An isoleucine on a helix of the target, cytosolic 40S ribosomal protein Rps20 from Sordariales, lay at the heart of the modelled site, surrounded by hydrophobic side chains from both chains of an antibody Fv. Lysines, glutamates and an arginine made much of the nearby target surface charged.

Target sequence: MSGYNKEKEFGEAPKVHKIRITLSSRKVQALEKVCSELLERAKSKDLKAKGPVRLPTKTLKIMTRKTPCGEGSKTWDLYEMRIHKRLIDLTAPTEVVKQIIINIEAGVEVEVTIAA

Starting Fv: VH: EVQLQESGPSLVKPSQTLSLTCSVTGDSVTRFIWSWIRKFPGNKLEYMGYIFQGGDTYYHPSLKSRISITRDTSKNQHYLQLSSVTTEDTATYYCANPPNEYWGEGTLVTVSA VL: DIVLTQSPATLSVTPGDSVSLSCRASQSIDKYLHWYQQKSHESPRLLIKYATELLSGIPSRFSGSGSGTDFTLSINSVETEDFGMYFCQQNDDLPLTFGGGTKLEIK

Predicted structure:
């Protein structure tokens, strides 16, 4: 009998979702490296992937007092931080995405969203 | 700069629940994946489980029935609970982030009567 | 689970010797292997990621090679501070797993 016994495969097969991974970092080089590694891992697991898509850079402005005593002229220093963002879309089971994102390097923030 | 520090009891009796805290300073506990790793007396290292940025977890299959990893974002801490311990759970426990650039100092937990 | 087998279990050498430590995976893990050093009373320290990428601040006498199932950590001219345990760790499938370790000790 050569019939397929696929109950385990079908009953155990994880549902495939459209998953959006948003990556952000203050360091553009680290962000690009993480995106490249993430896409390479997706390819090694034969996943459909789109991206990286560049999102608008967020600029944060921070004002601090120029002197620690606060009694000099009331001057402020302006510090700017740039938050670079990239977006990658995957079609994958959630468990496979966990394998892909488990070792994203420090300094890169990862947000995972399951698309409806 | 991210720093990690484990805390909790160094001695636990069999059948009790082992509870450890990892305190994170220098960044938010929600920005990284955090893991618990233990080192047995024979120099064997084991990933116990992970908590992901969104709060989902993954546990080593051999521990799945007795392990819980949680976090408290207001205290910037994450926690390990391991129930029904035996002497085979005696190990040095570390918190770390994959790919393990940041490690805690480790805490030895001895399970004995 | 992916099993990593490290050999030899213990390697006794004199400072100045060059050594190679082996790590073999039970299935292909592509390039997704990391090497750690752990000295007595310290936490593990990441030396090499992705089989070949030496971390900043790690001496250039350390190098890694291999892909698929066979990986090697090489130390060119061992120094006294290099003695300790060395672990490989696969980063391909959950759960992440470590090798059994190689103890590098002074002869």
């Amino acid at each position: 009998m050569s019939g397929y016994n696929k109950e385990k495969e079908f009953g155990e097969a994880p549902k495939v979702h459209k998953i959006r991974i948003t990556l952000s970092s203050r360091k553009v080089q680290a962000l690009e490296k993480v995106c490249s590694e993430l896409l390479e891992r997706a390819k090694s697991k034969d996943l459909k992937a789109k991206g990286p898509v560049r999102l608008p850079t967020k600029t944060l402005k921070i004002m601090t007092r120029k002197t620690p005593c606060g009694e000099g002229s009331k001057t402020w220093d302006l510090y700017e931080m740039r938050i670079h963002k990239r977006l990658i879309d995957l079609t994958a089971p959630t468990e496979v995405v966990k394998q892909i994102i488990i070792n994203i390097e420090a300094g890169v923030e990862v947000e995972v969203t399951i698309a409806a | 700069e991210v720093q990690l520090q484990e805390s909790g009891p160094s001695l636990v009796k069999p059948s009790q629940t082992l509870s450890l805290t990892c305190s994170v300073t220098g960044d938010s506990v929600t920005r990284f994946i955090w893991s618990w790793i233990r080192k047995f007396p024979g120099n064997k290292l084991e990933y116990m489980g992970y908590i992901f940025q969104g709060g989902d977890t993954y546990y080593h299959p051999s521990l799945k029935s007795r392990i819980s990893i949680t976090r408290d974002t207001s205290k910037n801490q994450h926690y390990l609970q391991l129930s029904s311990v035996t002497t085979e759970d005696t190990a040095t426990y570390y918190c770390a982030n994959p790919p393990n650039e940041y490690w805690g100092e480790g805490t030895l937990v001895t399970v004995s009567a | 689970d992916i099993v990593l087998t490290q050999s030899p279990a213990t390697l006794s050498v004199t400072p100045g010797d060059s050594v190679s430590l082996s790590c073999r995976a039970s299935q292909s893990i592509d390039k997704y292997l990391h090497w750690y050093q752990q000295k007595s009373h310290e936490s593990p320290r990441l030396l090499i990621k992705y089989a070949t990428e030496l971390l900043s601040g790690i001496p250039s006498r350390f190098s890694g090679s291999g892909s698929g199932t066979d990986f090697t950590l090489s130390i060119n001219s061992v120094e006294t501070e290099d003695f300790g345990m060395y672990f490989c760790q696969q980063n391909d499938d959950l759960p992440l797993t470590f090798g059994g370790g190689t103890k590098l000790e002074i002869k």

All structures were generated by a model, and the effects on binding were computed from them rather than measured. Numbering is sequential along each chain. Antibody residues are marked VH or VL, and unmarked residues belong to the target. Each variant was compared with the parent sequence, meaning the best design up to that point.

## VL D92Y

The CDR-L3 mutation VL D92Y was predicted to boost binding. VL Asp92 had formed a salt bridge with Lys45 and backbone hydrogen bonds to Arg41 and Lys45, of which tyrosine kept only the backbone bond to Lys45. VL Lys31 also lost its salt bridge with Glu37, and VL Leu96 its packing against Ile102. These losses did not explain the gain. The variant became the parent sequence.

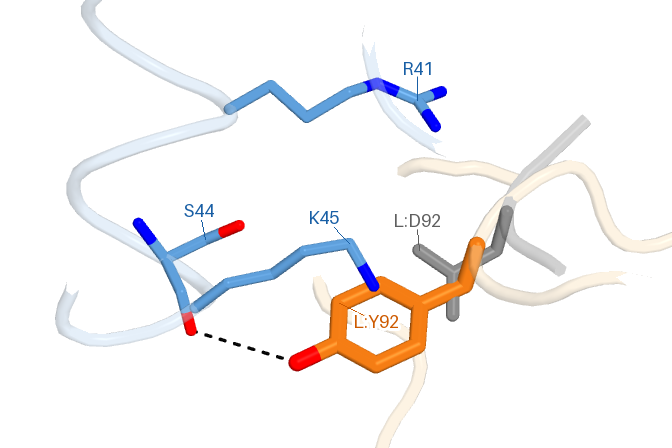
VL D92Y beside Arg41, Ser44 and Lys45, with the old side chain in gray, the new one in orange and target residues in blue. Each close-up shows one of several predicted models, with close polar atoms joined by dashes; some don't hold up in repeat predictions, and the text doesn't count them.

## VL Y32T

VL Y32T, in CDR-L1, was predicted to diminish binding sharply. VL Tyr32 had rested against Arg41, and with threonine the complex could not be modelled reliably. An aromatic ring offers arginine a broad face to lie on, which a short, branched side chain probably could not replace.

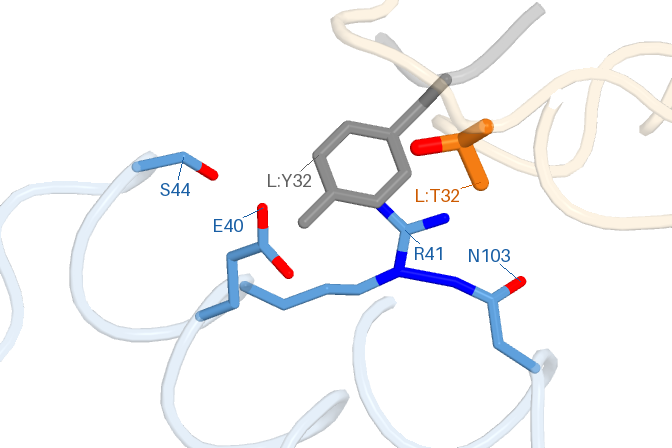
VL Y32T with Glu40, Arg41, Ser44 and Asn103.

## VL D30N

Predicted binding was essentially unchanged by VL D30N, and the mutation was not kept. The CDR-L1 aspartate had only grazed Ser44, and asparagine found no lasting partner. Elsewhere, VL Leu96 regained contact with Ile102, while VL Glu53 came near the similarly charged Glu37, changes that may have offset each other.

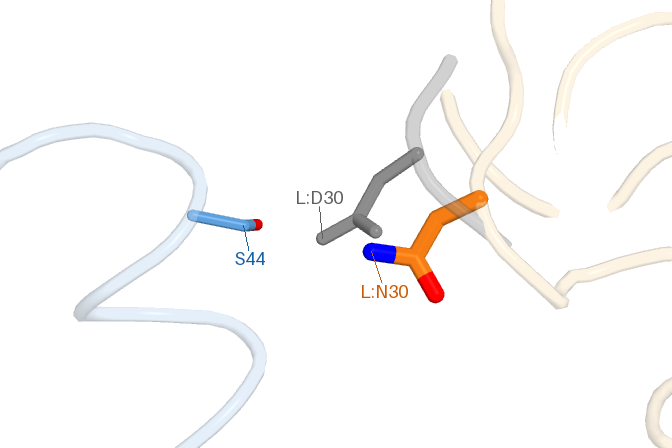
VL D30N near Ser44.

## VH R31N

In CDR-H1, VH R31N left predicted binding about level, so the parent sequence stayed. The arginine's salt bridge with Glu109 gave way to a glancing contact from asparagine, suggesting that the charge pair had contributed little.

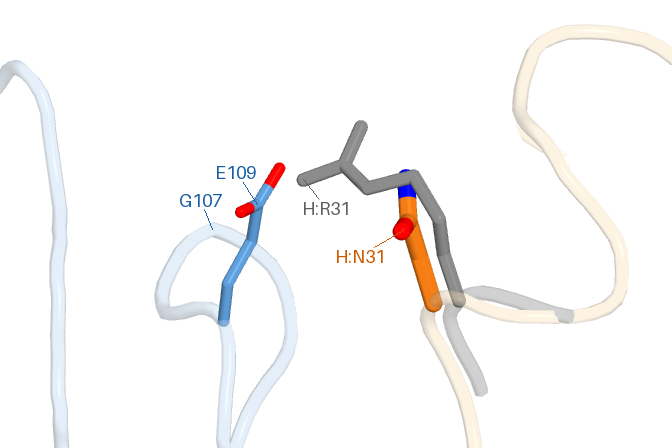
VH R31N alongside Gly107 and Glu109.

## VH F52H and VL Y92E

Together, VH F52H and VL Y92E were predicted to diminish binding greatly. VH Phe52, in CDR-H2, had covered Lys98, Ile101 and Ile102, while the VL Tyr92 backbone had bonded to Lys45. The variant had no dependable placement on the target. A more polar ring may have suited the isoleucines poorly, but neither mutation was tested alone.

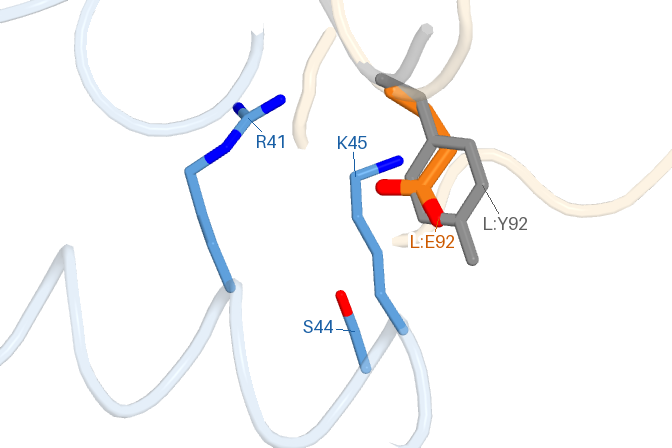
VL Y92E with Arg41, Ser44 and Lys45.

## VH P98R

VH P98R, in CDR-H3, made no appreciable difference to predicted binding and was set aside. Arginine lay against Ile102 as proline had, presumably through its aliphatic stem. VL Glu53 gained a salt bridge with Lys33, and VL Tyr92 a backbone hydrogen bond to Arg41. VL Asn91 switched from its side chain to its backbone in bonding to Asn103, and VL Asp93 stopped packing against Gln99.

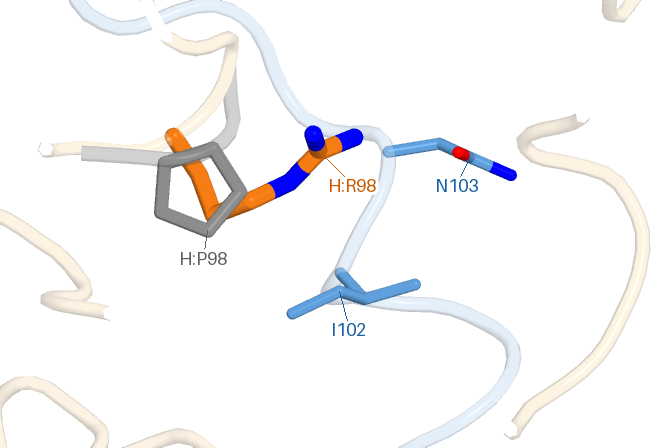
VH P98R near Ile102 and Asn103, with the old binder superimposed on the new pose.

## VL Y32R and VL N91L

Combining VL Y32R with VL N91L was predicted to diminish binding severely. Both original residues had engaged Arg41, VL Tyr32 by packing and VL Asn91 through its backbone, and the asparagine had also hydrogen-bonded to Asn103. No trustworthy pose emerged. The new arginine may have repelled Arg41, and a leucine side chain cannot hydrogen-bond, but their effects could not be separated.

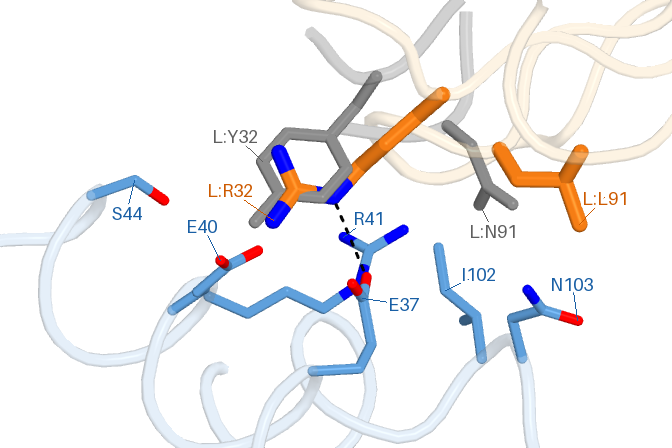
VL Y32R and VL N91L among Glu37, Glu40, Arg41, Ser44, Ile102 and Asn103.

## VH I33F

The CDR-H1 mutation VH I33F was predicted to diminish binding. VH Ile33 had sat directly against Ile102, and phenylalanine left the binding geometry uncertain. Since both side chains are hydrophobic, the likelier problem was fitting a large, rigid ring into a crowded part of the interface.

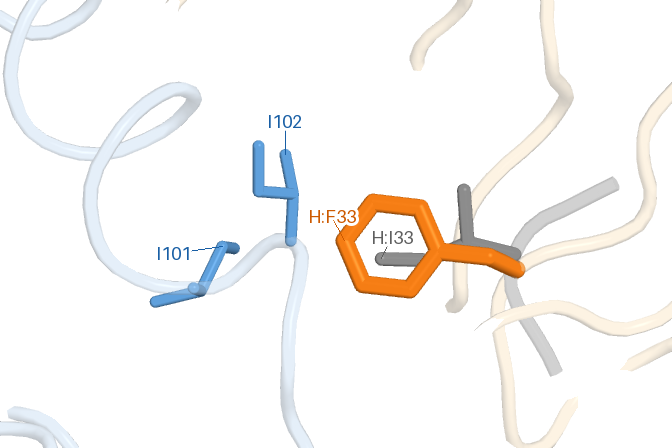
VH I33F next to Ile101 and Ile102.

## VL Y50I

With VL Y50I in CDR-L2, predicted binding held steady and the parent sequence was retained. Tyrosine had merely brushed Glu37 and Asn103, and isoleucine made no consistent contact. Unlike VL Tyr32, this aromatic residue appeared dispensable.

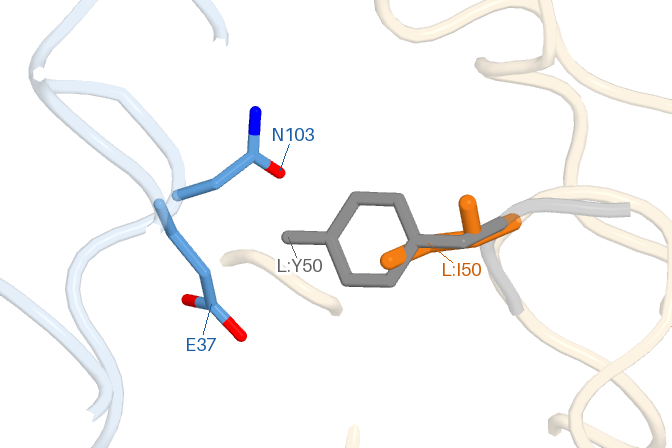
VL Y50I with Glu37 and Asn103.

## VH P99V

VH P99V was predicted to be neutral for binding and was not adopted. The CDR-H3 proline had packed against Asn103 and Ile104, whereas valine reached only Asn103. Another small nonpolar residue apparently served about as well.

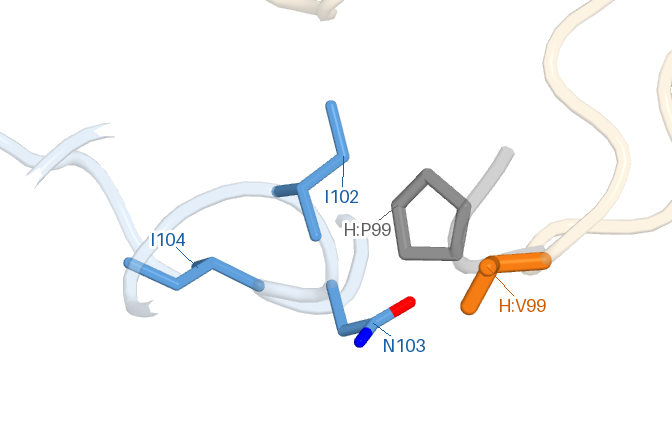
VH P99V beside Ile102, Asn103 and Ile104.

## VL K31E and VL L94Q

The pair VL K31E and VL L94Q was predicted to diminish binding substantially. VL Lys31 had formed a salt bridge with Glu40, and VL Leu94 had leaned on Lys98 and Gln99. The variant could not be positioned with confidence. Charge reversal opposite Glu40, loss of nonpolar packing, or both could have been responsible.

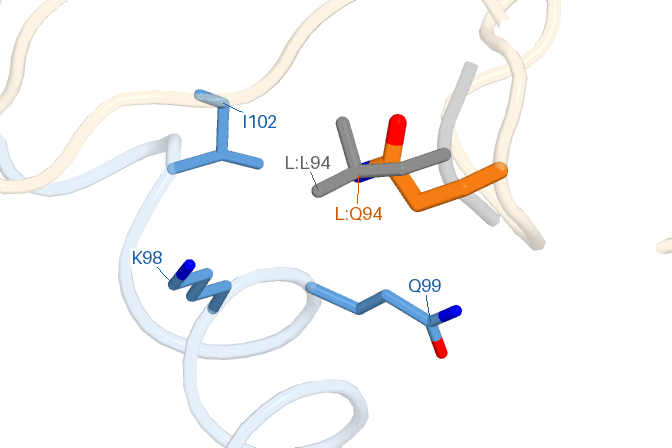
VL L94Q near Lys98, Gln99 and Ile102, with the variant superimposed on the earlier design's pose.

## VH Y58G and VL Y92V

VH Y58G with VL Y92V was predicted to diminish binding by a wide margin. VH Tyr58 had lightly touched Glu95, and VL Tyr92 had bonded to Lys45 through its backbone, as valine in principle could. With no reliable structure for the variant, these modest contacts did not explain so large a loss.

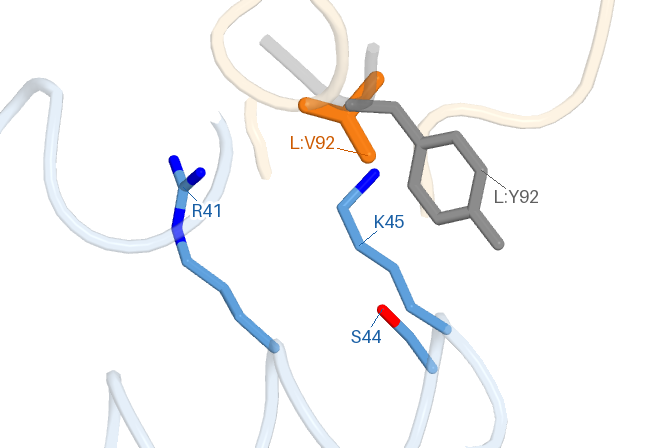
VL Y92V with Arg41, Ser44 and Lys45.

## VH I33T

VH I33T was predicted to boost binding, and it joined VL D92Y in the parent sequence. Threonine only skimmed Ile102, where isoleucine had packed against it, but VH Gln53 gained a hydrogen bond to the backbone of Val108. Taken with the phenylalanine result, this suggested that a smaller residue here let the neighbouring CDR-H2 loop settle against the target.

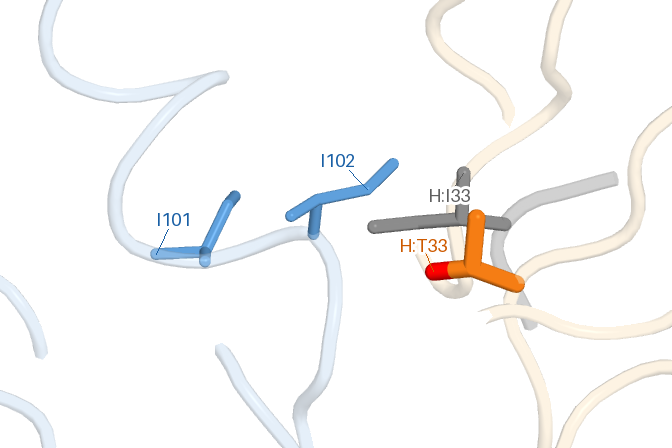
VH I33T next to Ile101 and Ile102.

## VH R31Y and VL Y32L

Introducing VH R31Y and VL Y32L was predicted to diminish binding steeply. In the parent sequence, VH Arg31 had contacted Ala106 and VL Tyr32 had lain against Arg41; the new contacts could not be established. The result matched the other replacements of VL Tyr32, although a cost from the VH mutation could not be excluded.

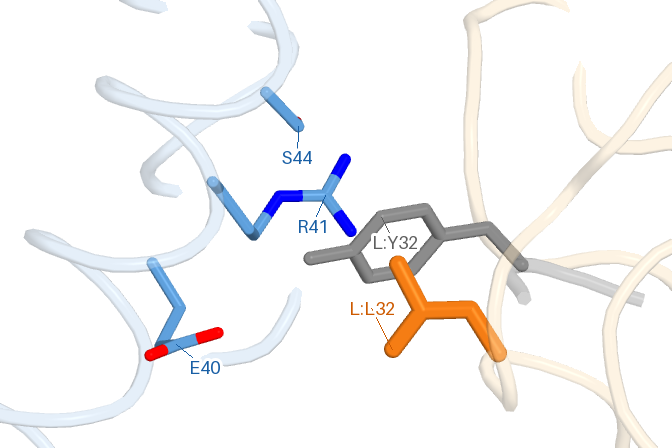
VL Y32L beside Glu40, Arg41 and Ser44.

## VH T57N and VH Y58N

Predicted binding hardly moved with VH T57N and VH Y58N in CDR-H2, and neither was kept. The hydrogen bond from VH position 57 to Lys98 survived, as backbone bonds often do. VH Asn58 traded the tyrosine's packing against Lys98 for a hydrogen bond to Glu95, while VH Asp56 lost its salt bridge with Lys98.

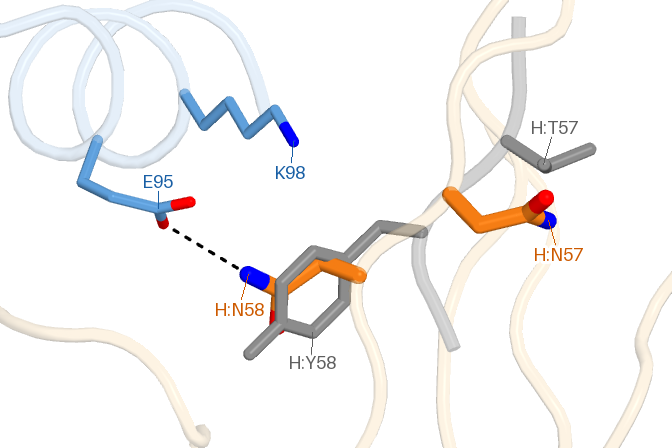
VH T57N and VH Y58N with Glu95 and Lys98.

## VH R31N with VH Thr33 present

Repeated on the updated parent sequence, VH R31N again had no clear effect on predicted binding and was not retained. Asparagine packed against Ala106 just as arginine had, so this contact seemed to need neither length nor charge.

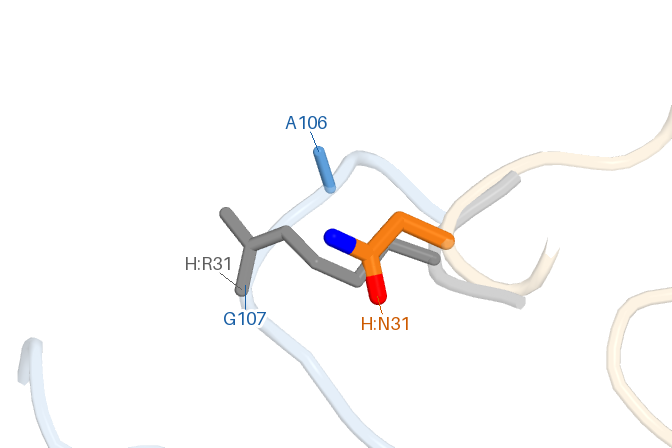
VH R31N near Ala106 and Gly107.

## VH R31N and VH F32I

Pairing VH R31N with VH F32I was predicted to boost binding, and both were carried forward. Each original residue had rested on Ala106. Afterwards, VH Asn31 only grazed Glu109, while VH Ile32 packed against Glu105 as well as Ala106. VL Asp30 also gained a hydrogen bond to Ser44, and VL Leu96 returned to Ile102. Because VH R31N alone had been neutral, the gain probably depended on VH F32I, either by itself or in combination.

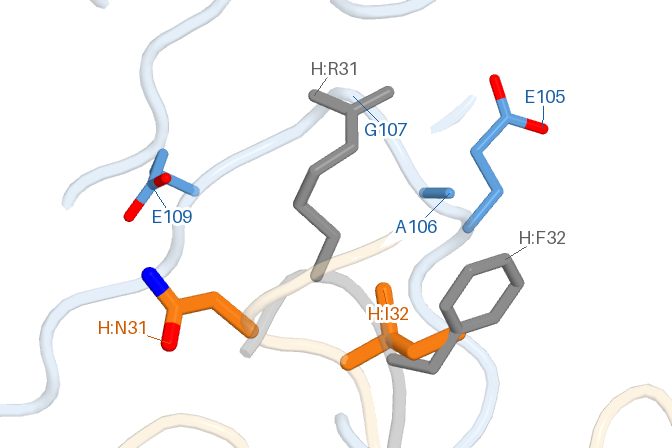
VH R31N and VH F32I with Glu105, Ala106, Gly107 and Glu109.

## The resulting design

The best design carried VH R31N, VH F32I, VH I33T and VL D92Y. It was predicted to bind far better than the starting Fv, with moderate confidence in the modelled interface.

Final Fv: VH: EVQLQESGPSLVKPSQTLSLTCSVTGDSVTNITWSWIRKFPGNKLEYMGYIFQGGDTYYHPSLKSRISITRDTSKNQHYLQLSSVTTEDTATYYCANPPNEYWGEGTLVTVSA VL: DIVLTQSPATLSVTPGDSVSLSCRASQSIDKYLHWYQQKSHESPRLLIKYATELLSGIPSRFSGSGSGTDFTLSINSVETEDFGMYFCQQNYDLPLTFGGGTKLEIK

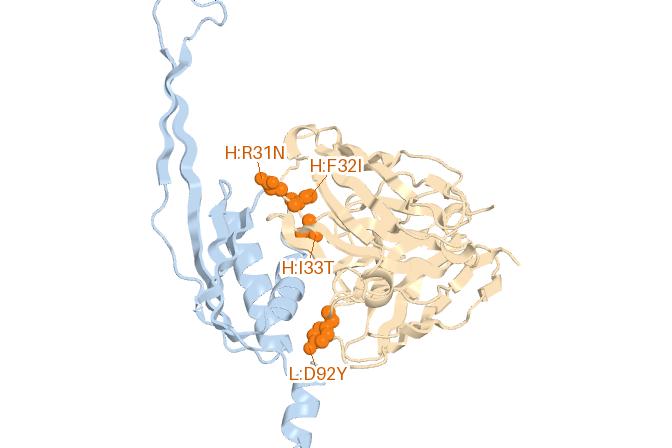
The whole final complex, with the target in pale blue, the binder in pale orange and side chains that differ from the start as orange spheres.

## What the predictions favored

Around Ile102, the predictions favored a largely hydrophobic but uncrowded pocket, formed by VH Thr33, VH Tyr50, VH Phe52, VH Pro98 and VL Leu96. Small threonine was preferred at VH position 33, with VH Gln53 reaching the backbone of Val108 and Val110. Nearby, the best design placed a branched aliphatic residue, VH Ile32, against Glu105 and Ala106.

Along the charged helix, they favored tyrosine at VL position 32 against Arg41, and tyrosine over aspartate at VL position 92 beside Lys45. Polar partners completed the interface: VL Lys31 for Glu40, VL Asp30 for Ser44, VL Asp93 for Lys45, and VL Asn91 for Arg41 and Asn103.

The clearest things to avoid were removing the VL Tyr32 ring and putting a bulky ring at VH position 33. Making VH Phe52 or VL Leu94 more polar, reversing the charge of VL Lys31, or making VL Asn91 nonpolar also looked risky, though only paired mutations tested these. Salt bridges alone were a poor guide, since those from VH Arg31 and VL Asp92 were given up at no net cost to predicted binding.